# Reshaping a nanobody's interface with TSR2

The starting design is a nanobody that sits against an acidic, largely helical surface of its target, the pre-rRNA-processing protein TSR2 homolog from Ranunculales.

Target: MNSSILSEGIALTLSQWSALQLAIRNQWGGVDSLQKSGQLVAELFSFFSSSRVSLCIDDLENLLYENMVLSFNTDIEDGSIEEVAEGLMILYEECVQGNYESIEKLRKSRYGAKNLSNHPVGC

Starting nanobody: QVQLQESGGGLVQAGGSLRLSCKASGITLSTYLVTWYRQAPGKERELVALITRAGTARTVDSVKGRFTISRDNVQNTVYLEMNNLKPEDTAVYYCNAFRFRLRVRYWGQGTQVTVSS

All structures and binding effects here are computed, not measured. Numbering runs sequentially along each chain, without an antibody scheme, and residues are the nanobody's unless assigned to the target.

L33 in CDR1, L50 in CDR2 and F100 in CDR3 lie along the target helix bearing Y65 and E66. Around them, arginines pair with acidic target side chains.

## T52N + F98R

What happens with T52N in CDR2 and F98R in CDR3?

Prediction: The modelled interface improves, and this variant becomes the running best. N52 keeps threonine's contact with target N62 and adds a hydrogen bond to target E66. F98 had no steady partner, whereas R98 reaches a target loop, forming a salt bridge with its D75 and a hydrogen bond to its I76 backbone. Either substitution could be responsible.

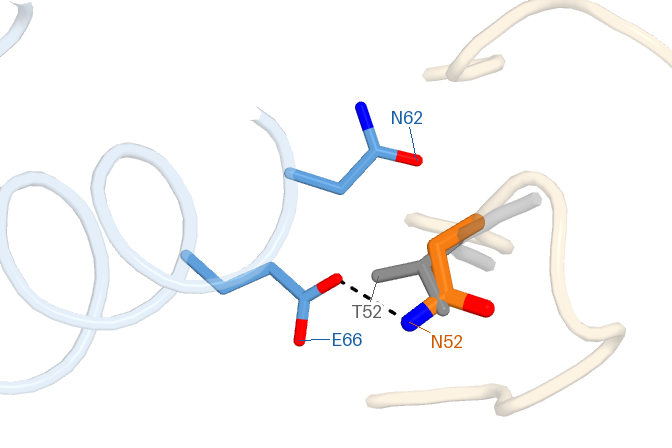
T52N beside target N62 and E66, with the old side chain gray, the new one orange and the target's residues blue. Throughout, dashed lines are the polar contacts of just the one model drawn; some don't hold up in repeat predictions, and the text doesn't count them.

## L29F + N52T

What if L29F in CDR1 accompanies the reversal N52T?

Prediction: The variant ranks about the same and is not kept. Position 29 has no steady target contact either way. T52 gives up the hydrogen bond to target E66, suggesting that this bond contributes little.

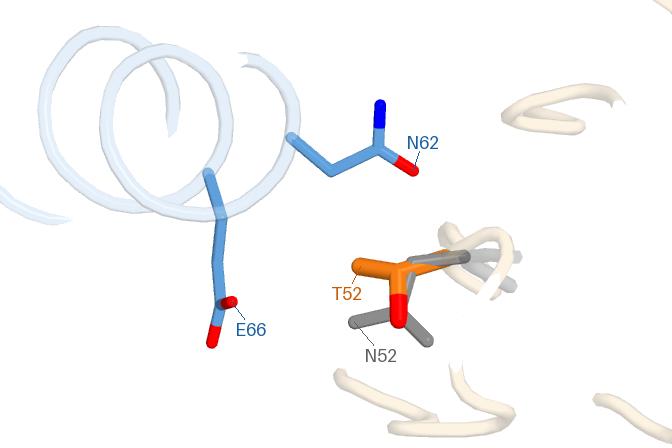
N52T beside target N62 and E66.

## L50K + R103H

How do L50K and CDR3's R103H fare?

Prediction: They rank far worse, and no reliable pose emerges. L50 rested against target E66 and L70, while R103 only grazed the target. Burying lysine's charge may be costly, though the effects are not separated.

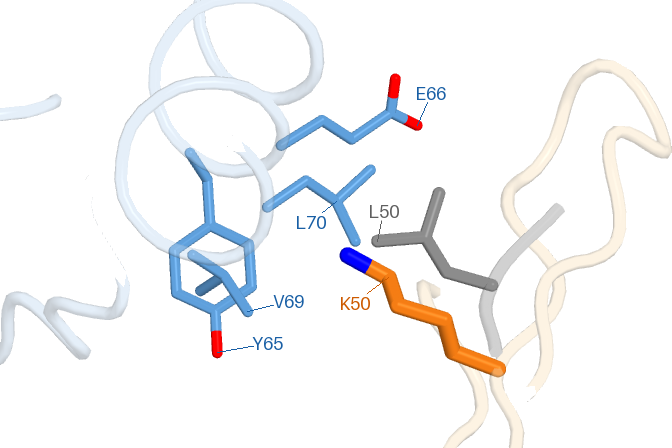
L50K with target Y65, E66, V69 and L70.

## Y32F + R103K

What follows from Y32F in CDR1 with R103K?

Prediction: Predicted affinity holds about level, so the running best stays. Position 32 remains without a steady partner. K103 gains a salt bridge to target E82, while N52 loses contact with target N62.

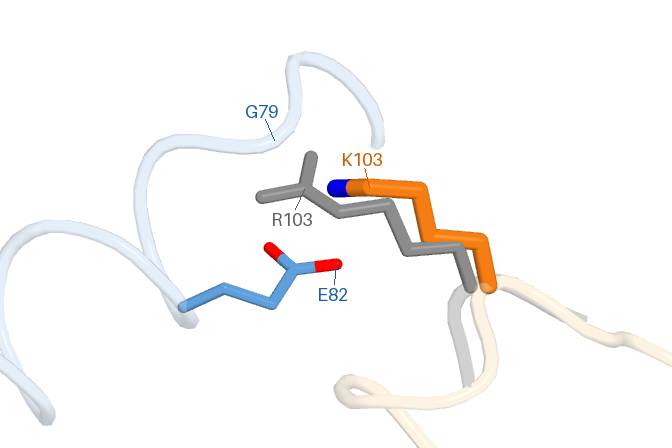
R103K near target G79 and E82.

## R53N + R105Y

Where do R53N in CDR2 and R105Y in CDR3 lead?

Prediction: The modelled interface deteriorates. R53's salt bridge to target D59 and R105's bridges to target D75 and E77 disappear. Both replacements make hydrogen bonds, which probably compensate poorly for lost charge on this acidic surface.

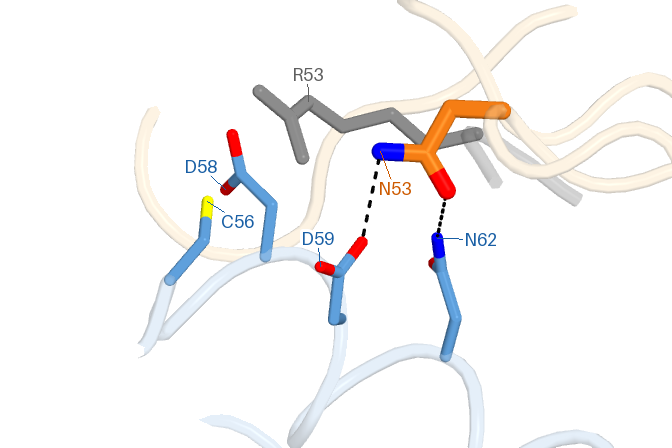
R53N among target C56, D58, D59 and N62.

## R58W

What does R58W do in CDR2?

Prediction: Predicted affinity decreases. Tryptophan still leans on target L70 but cannot reproduce arginine's salt bridge to target E66, so the charge appears useful.

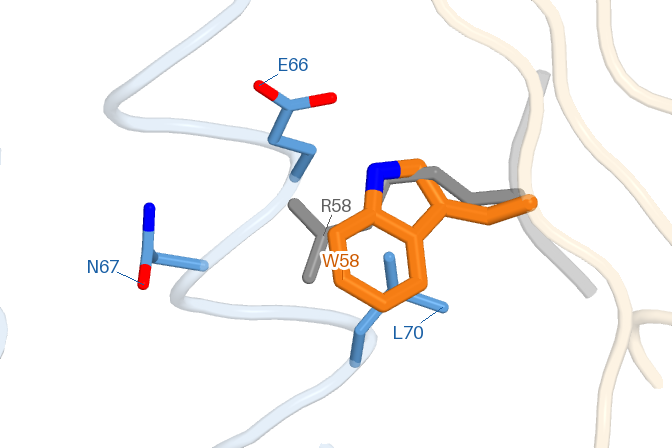
R58W with target E66, N67 and L70.

## L33N + A54L

How does the design respond to L33N with CDR2's A54L?

Prediction: It ranks far worse. N33 keeps leucine's contact with target N62 but loses target Y65, while L54 settles against target D59. Lost hydrophobic contact with the tyrosine is a plausible cause.

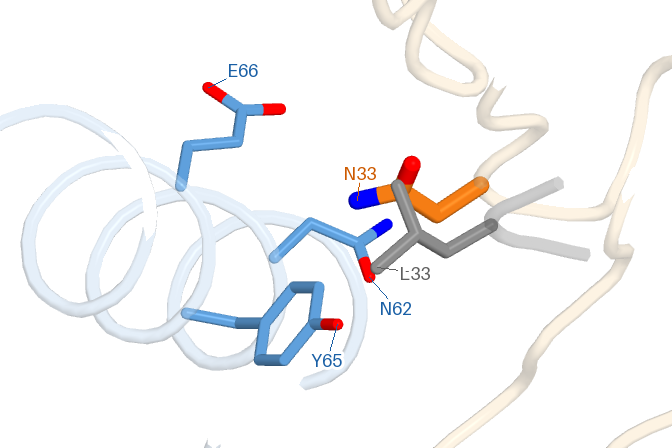
L33N facing target N62, Y65 and E66.

## L33I + L50I

What if L33I and L50I exchange two leucines for their isomer?

Prediction: The modelled interface deteriorates sharply. Both positions keep their partners, so their contacts do not explain the drop. Isoleucine branches closer to the backbone, which may disturb the fit at either site.

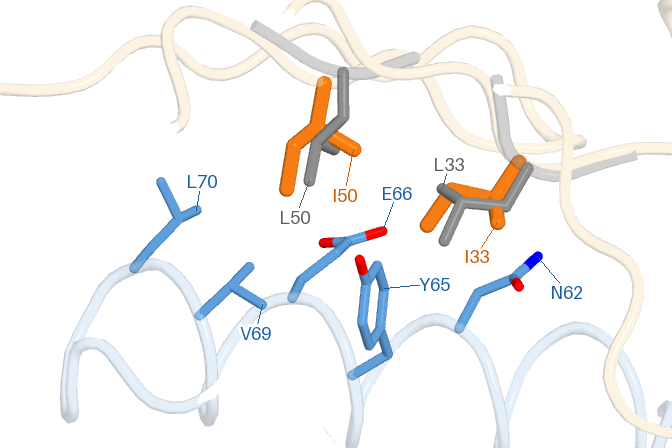
L33I and L50I along target N62, Y65, E66 and L70.

## L29F

What does L29F do alone?

Prediction: Predicted affinity is essentially unchanged, and L29 stays. Neither side chain steadily touches the target. L29F therefore seems not to have masked a cost of N52T, pointing to F98R as the source of the earlier gain.

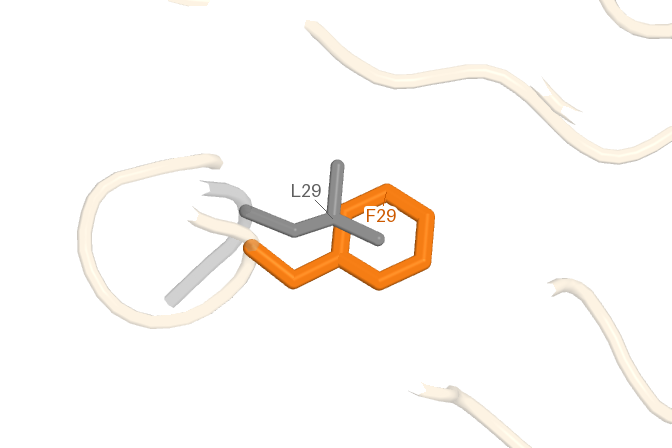
L29F, with no target residue close enough to draw.

## L33F + F100L

What happens when L33F and F100L swap leucine and phenylalanine?

Prediction: Predicted affinity decreases steeply. F33 keeps leucine's partners, but L100 loses target I81, and R53's salt bridge shifts from target D59 to D58. Moving bulk between these sites may unsettle the wider fit.

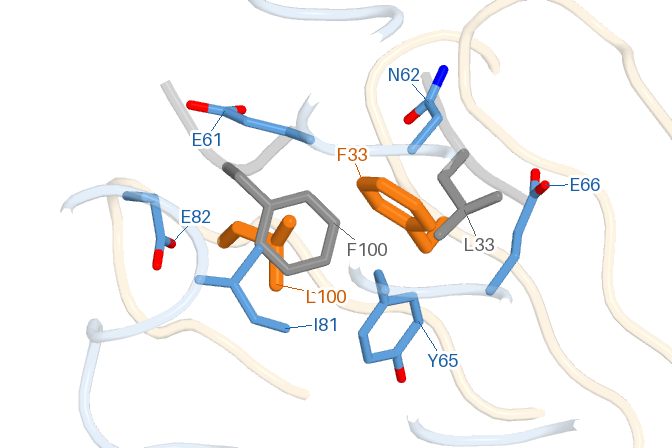
L33F and F100L among target N62, Y65, I81 and E82.

## R101G

How does R101G affect CDR3's interface?

Prediction: The variant ranks far worse. Arginine lay against target I57 and E61, whereas glycine offers only a backbone hydrogen bond to the latter. Lost packing, lost charge and a floppier loop could all contribute.

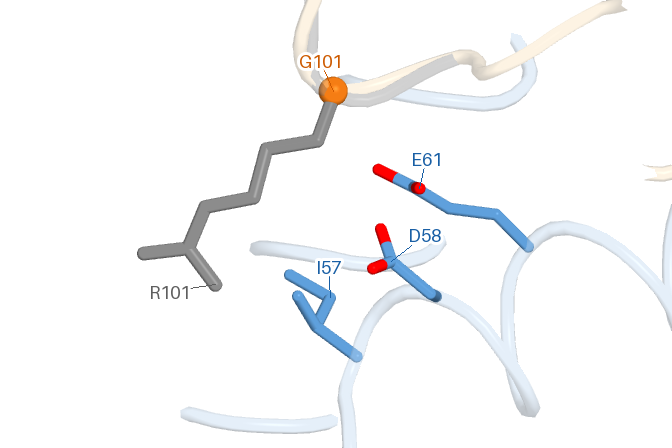
R101G near target I57, D58 and E61.

## A54L

What does A54L do alone?

Prediction: Predicted affinity increases, and A54L joins T52N + F98R in the running best. Alanine scarcely reached target D59, while leucine lies against it, probably burying more surface. This also implicates L33N in the earlier paired loss.

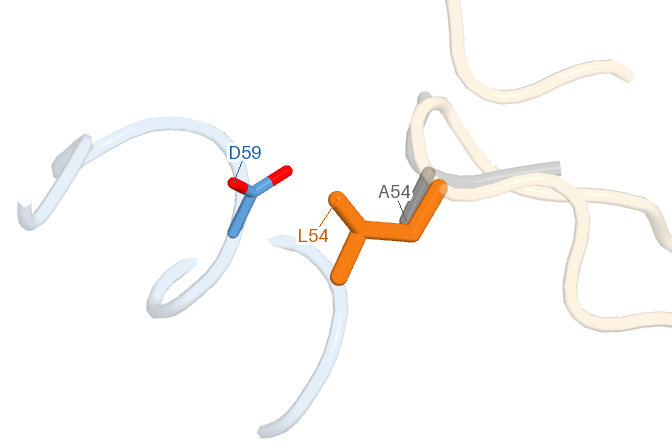
A54L beside target D59.

## R58G + F100L

Where does R58G with F100L rank?

Prediction: It ranks worse than the running best. G58 gives up salt bridges to target E43 and E66. L100 holds target Y65 and I81 but loses target E61 and E82. Either loss could matter.

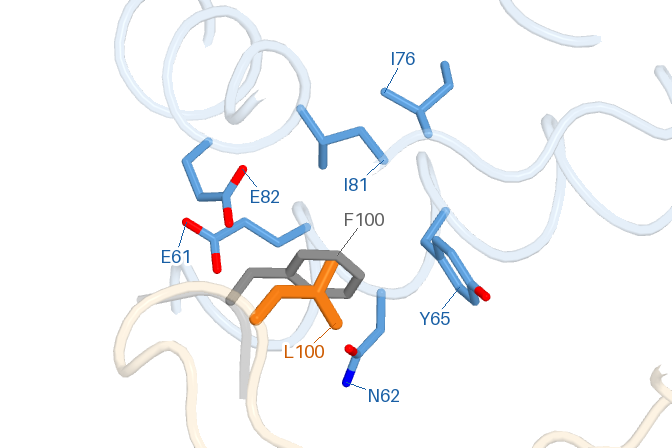
F100L amid target E61, Y65, I81 and E82.

## L50I + L54Y

What comes of pairing L50I with L54Y?

Prediction: The modelled interface deteriorates greatly. I50 keeps leucine's partners and Y54 adds a hydrogen bond to target D59, but N52 parts from target E66. The contacts give no clear cause, although both variants containing L50I fare poorly.

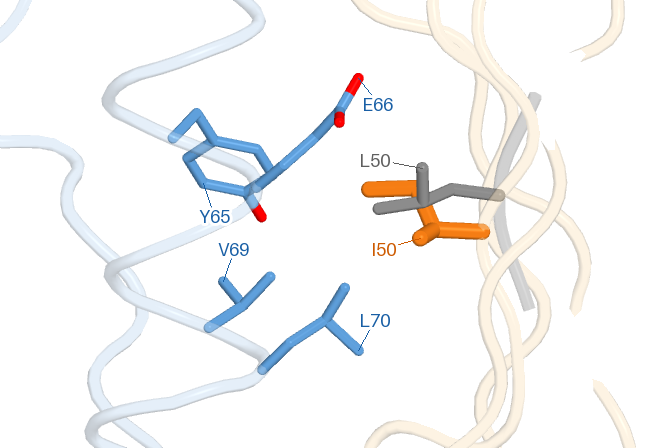
L50I facing target Y65, E66, V69 and L70.

## F100K

What is the effect of F100K?

Prediction: Predicted affinity decreases sharply, and the pose becomes uncertain. Phenylalanine nestled among target E61, Y65, I81 and E82. Despite the acids, this site appears to favor a hydrophobic ring over a positive charge.

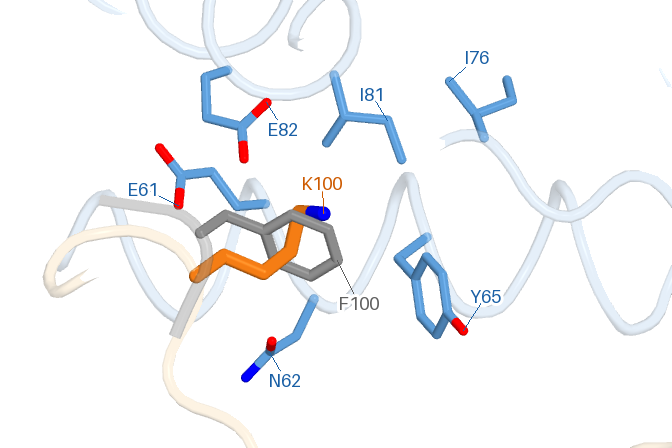
F100K with target E61, Y65, I81 and E82.

## L54K + R98Y

How do L54K and R98Y fare together?

Prediction: The pair ranks far worse. K54 still touches target D59. Y98 loses arginine's bonds to target D75, I76 and E77, and R105 loses bonds too. Releasing this target loop is the likelier cause, though it is not isolated.

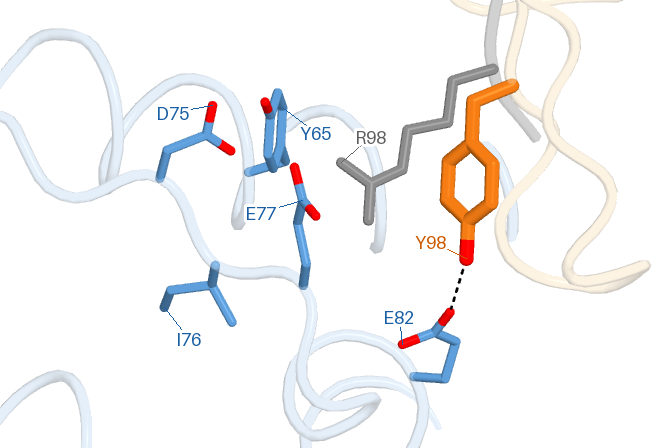
R98Y near target D75, I76, E77 and E82.

## L33Y + L50V

What if L33Y enlarges one side chain while L50V shortens another?

Prediction: A large decrease in predicted affinity follows. Y33 gains contact with target E66 as N52 loses it, and V50 no longer reaches target L70. Crowding at one site or a gap at the other could be responsible.

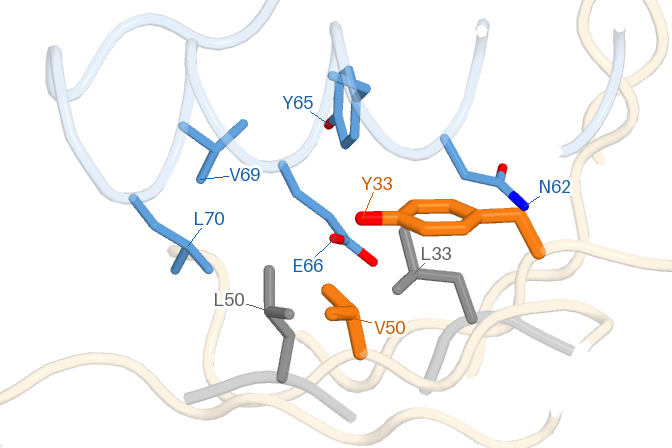
L33Y and L50V along target N62, Y65, E66 and L70.

## L50F + F100Y

What do L50F and F100Y bring?

Prediction: The modelled interface deteriorates severely. Y100 gains a hydrogen bond to target E82 but loses target E61, and F50 loses target E66. L33 also leaves target Y65, suggesting that added bulk displaces the nanobody.

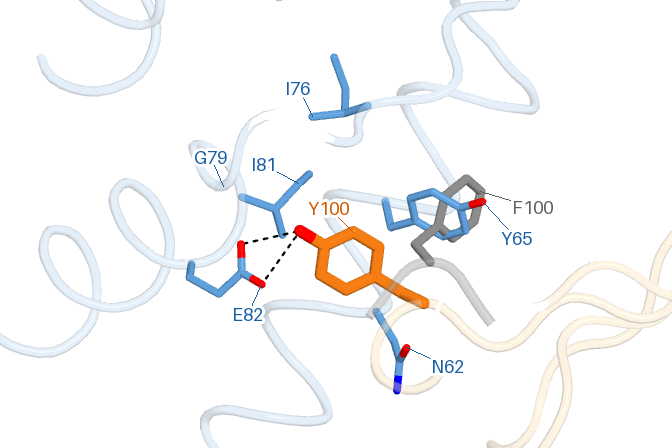
F100Y near target Y65, I81 and E82, with the old binder laid onto the new pose.

## L50F + F100E

How does L50F fare with F100E?

Prediction: The variant ranks far worse and cannot be placed reliably. Glutamate might be repelled by target E61 and E82, but L50F may share the blame.

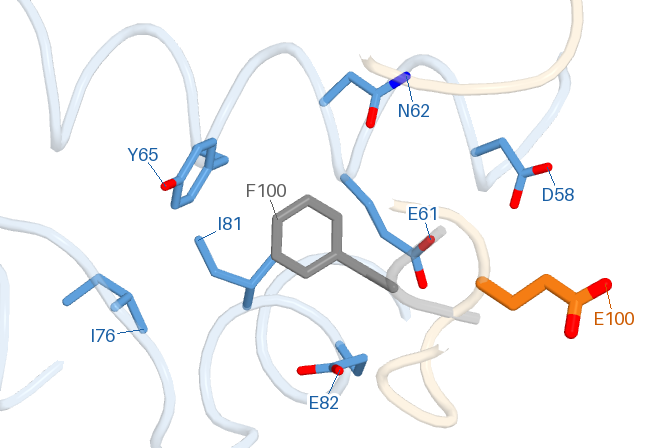
F100E near target E61, Y65 and E82, with the variant laid onto the earlier design's pose.

## T52N + A54L + F98R

The overall best carries these three substitutions. It ranks far better than the start, and its interface is predicted with confidence.

Final nanobody: QVQLQESGGGLVQAGGSLRLSCKASGITLSTYLVTWYRQAPGKERELVALINRLGTARTVDSVKGRFTISRDNVQNTVYLEMNNLKPEDTAVYYCNARRFRLRVRYWGQGTQVTVSS

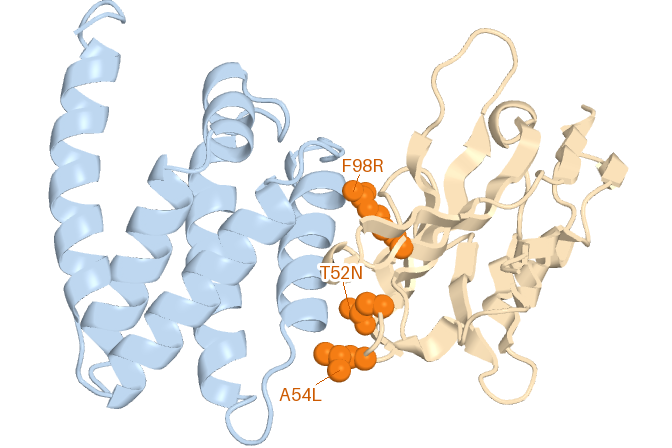
The final complex, with the target pale blue, the binder pale orange and side chains that differ from the start as orange spheres.

The predictions favor a closely fitted hydrophobic center: L33 against target Y65, L50 against target L70, and F100 against target Y65 and I81. Every variant altering these positions ranks worse, although only F100K is tested alone.

Around that center, they favor arginines: R53 at target D59, R58 at target E43 and E66, R101 along target I57 and E61, and R98 and R105 at target D75 and E77. Leucine at position 54 adds useful contact, while positions 29, 32, 52 and 103 appear to tolerate the substitutions tried.

The changes to avoid, by these predictions, are removing those arginines, reshaping the central side chains, and putting charge in the center simply because the target is acidic.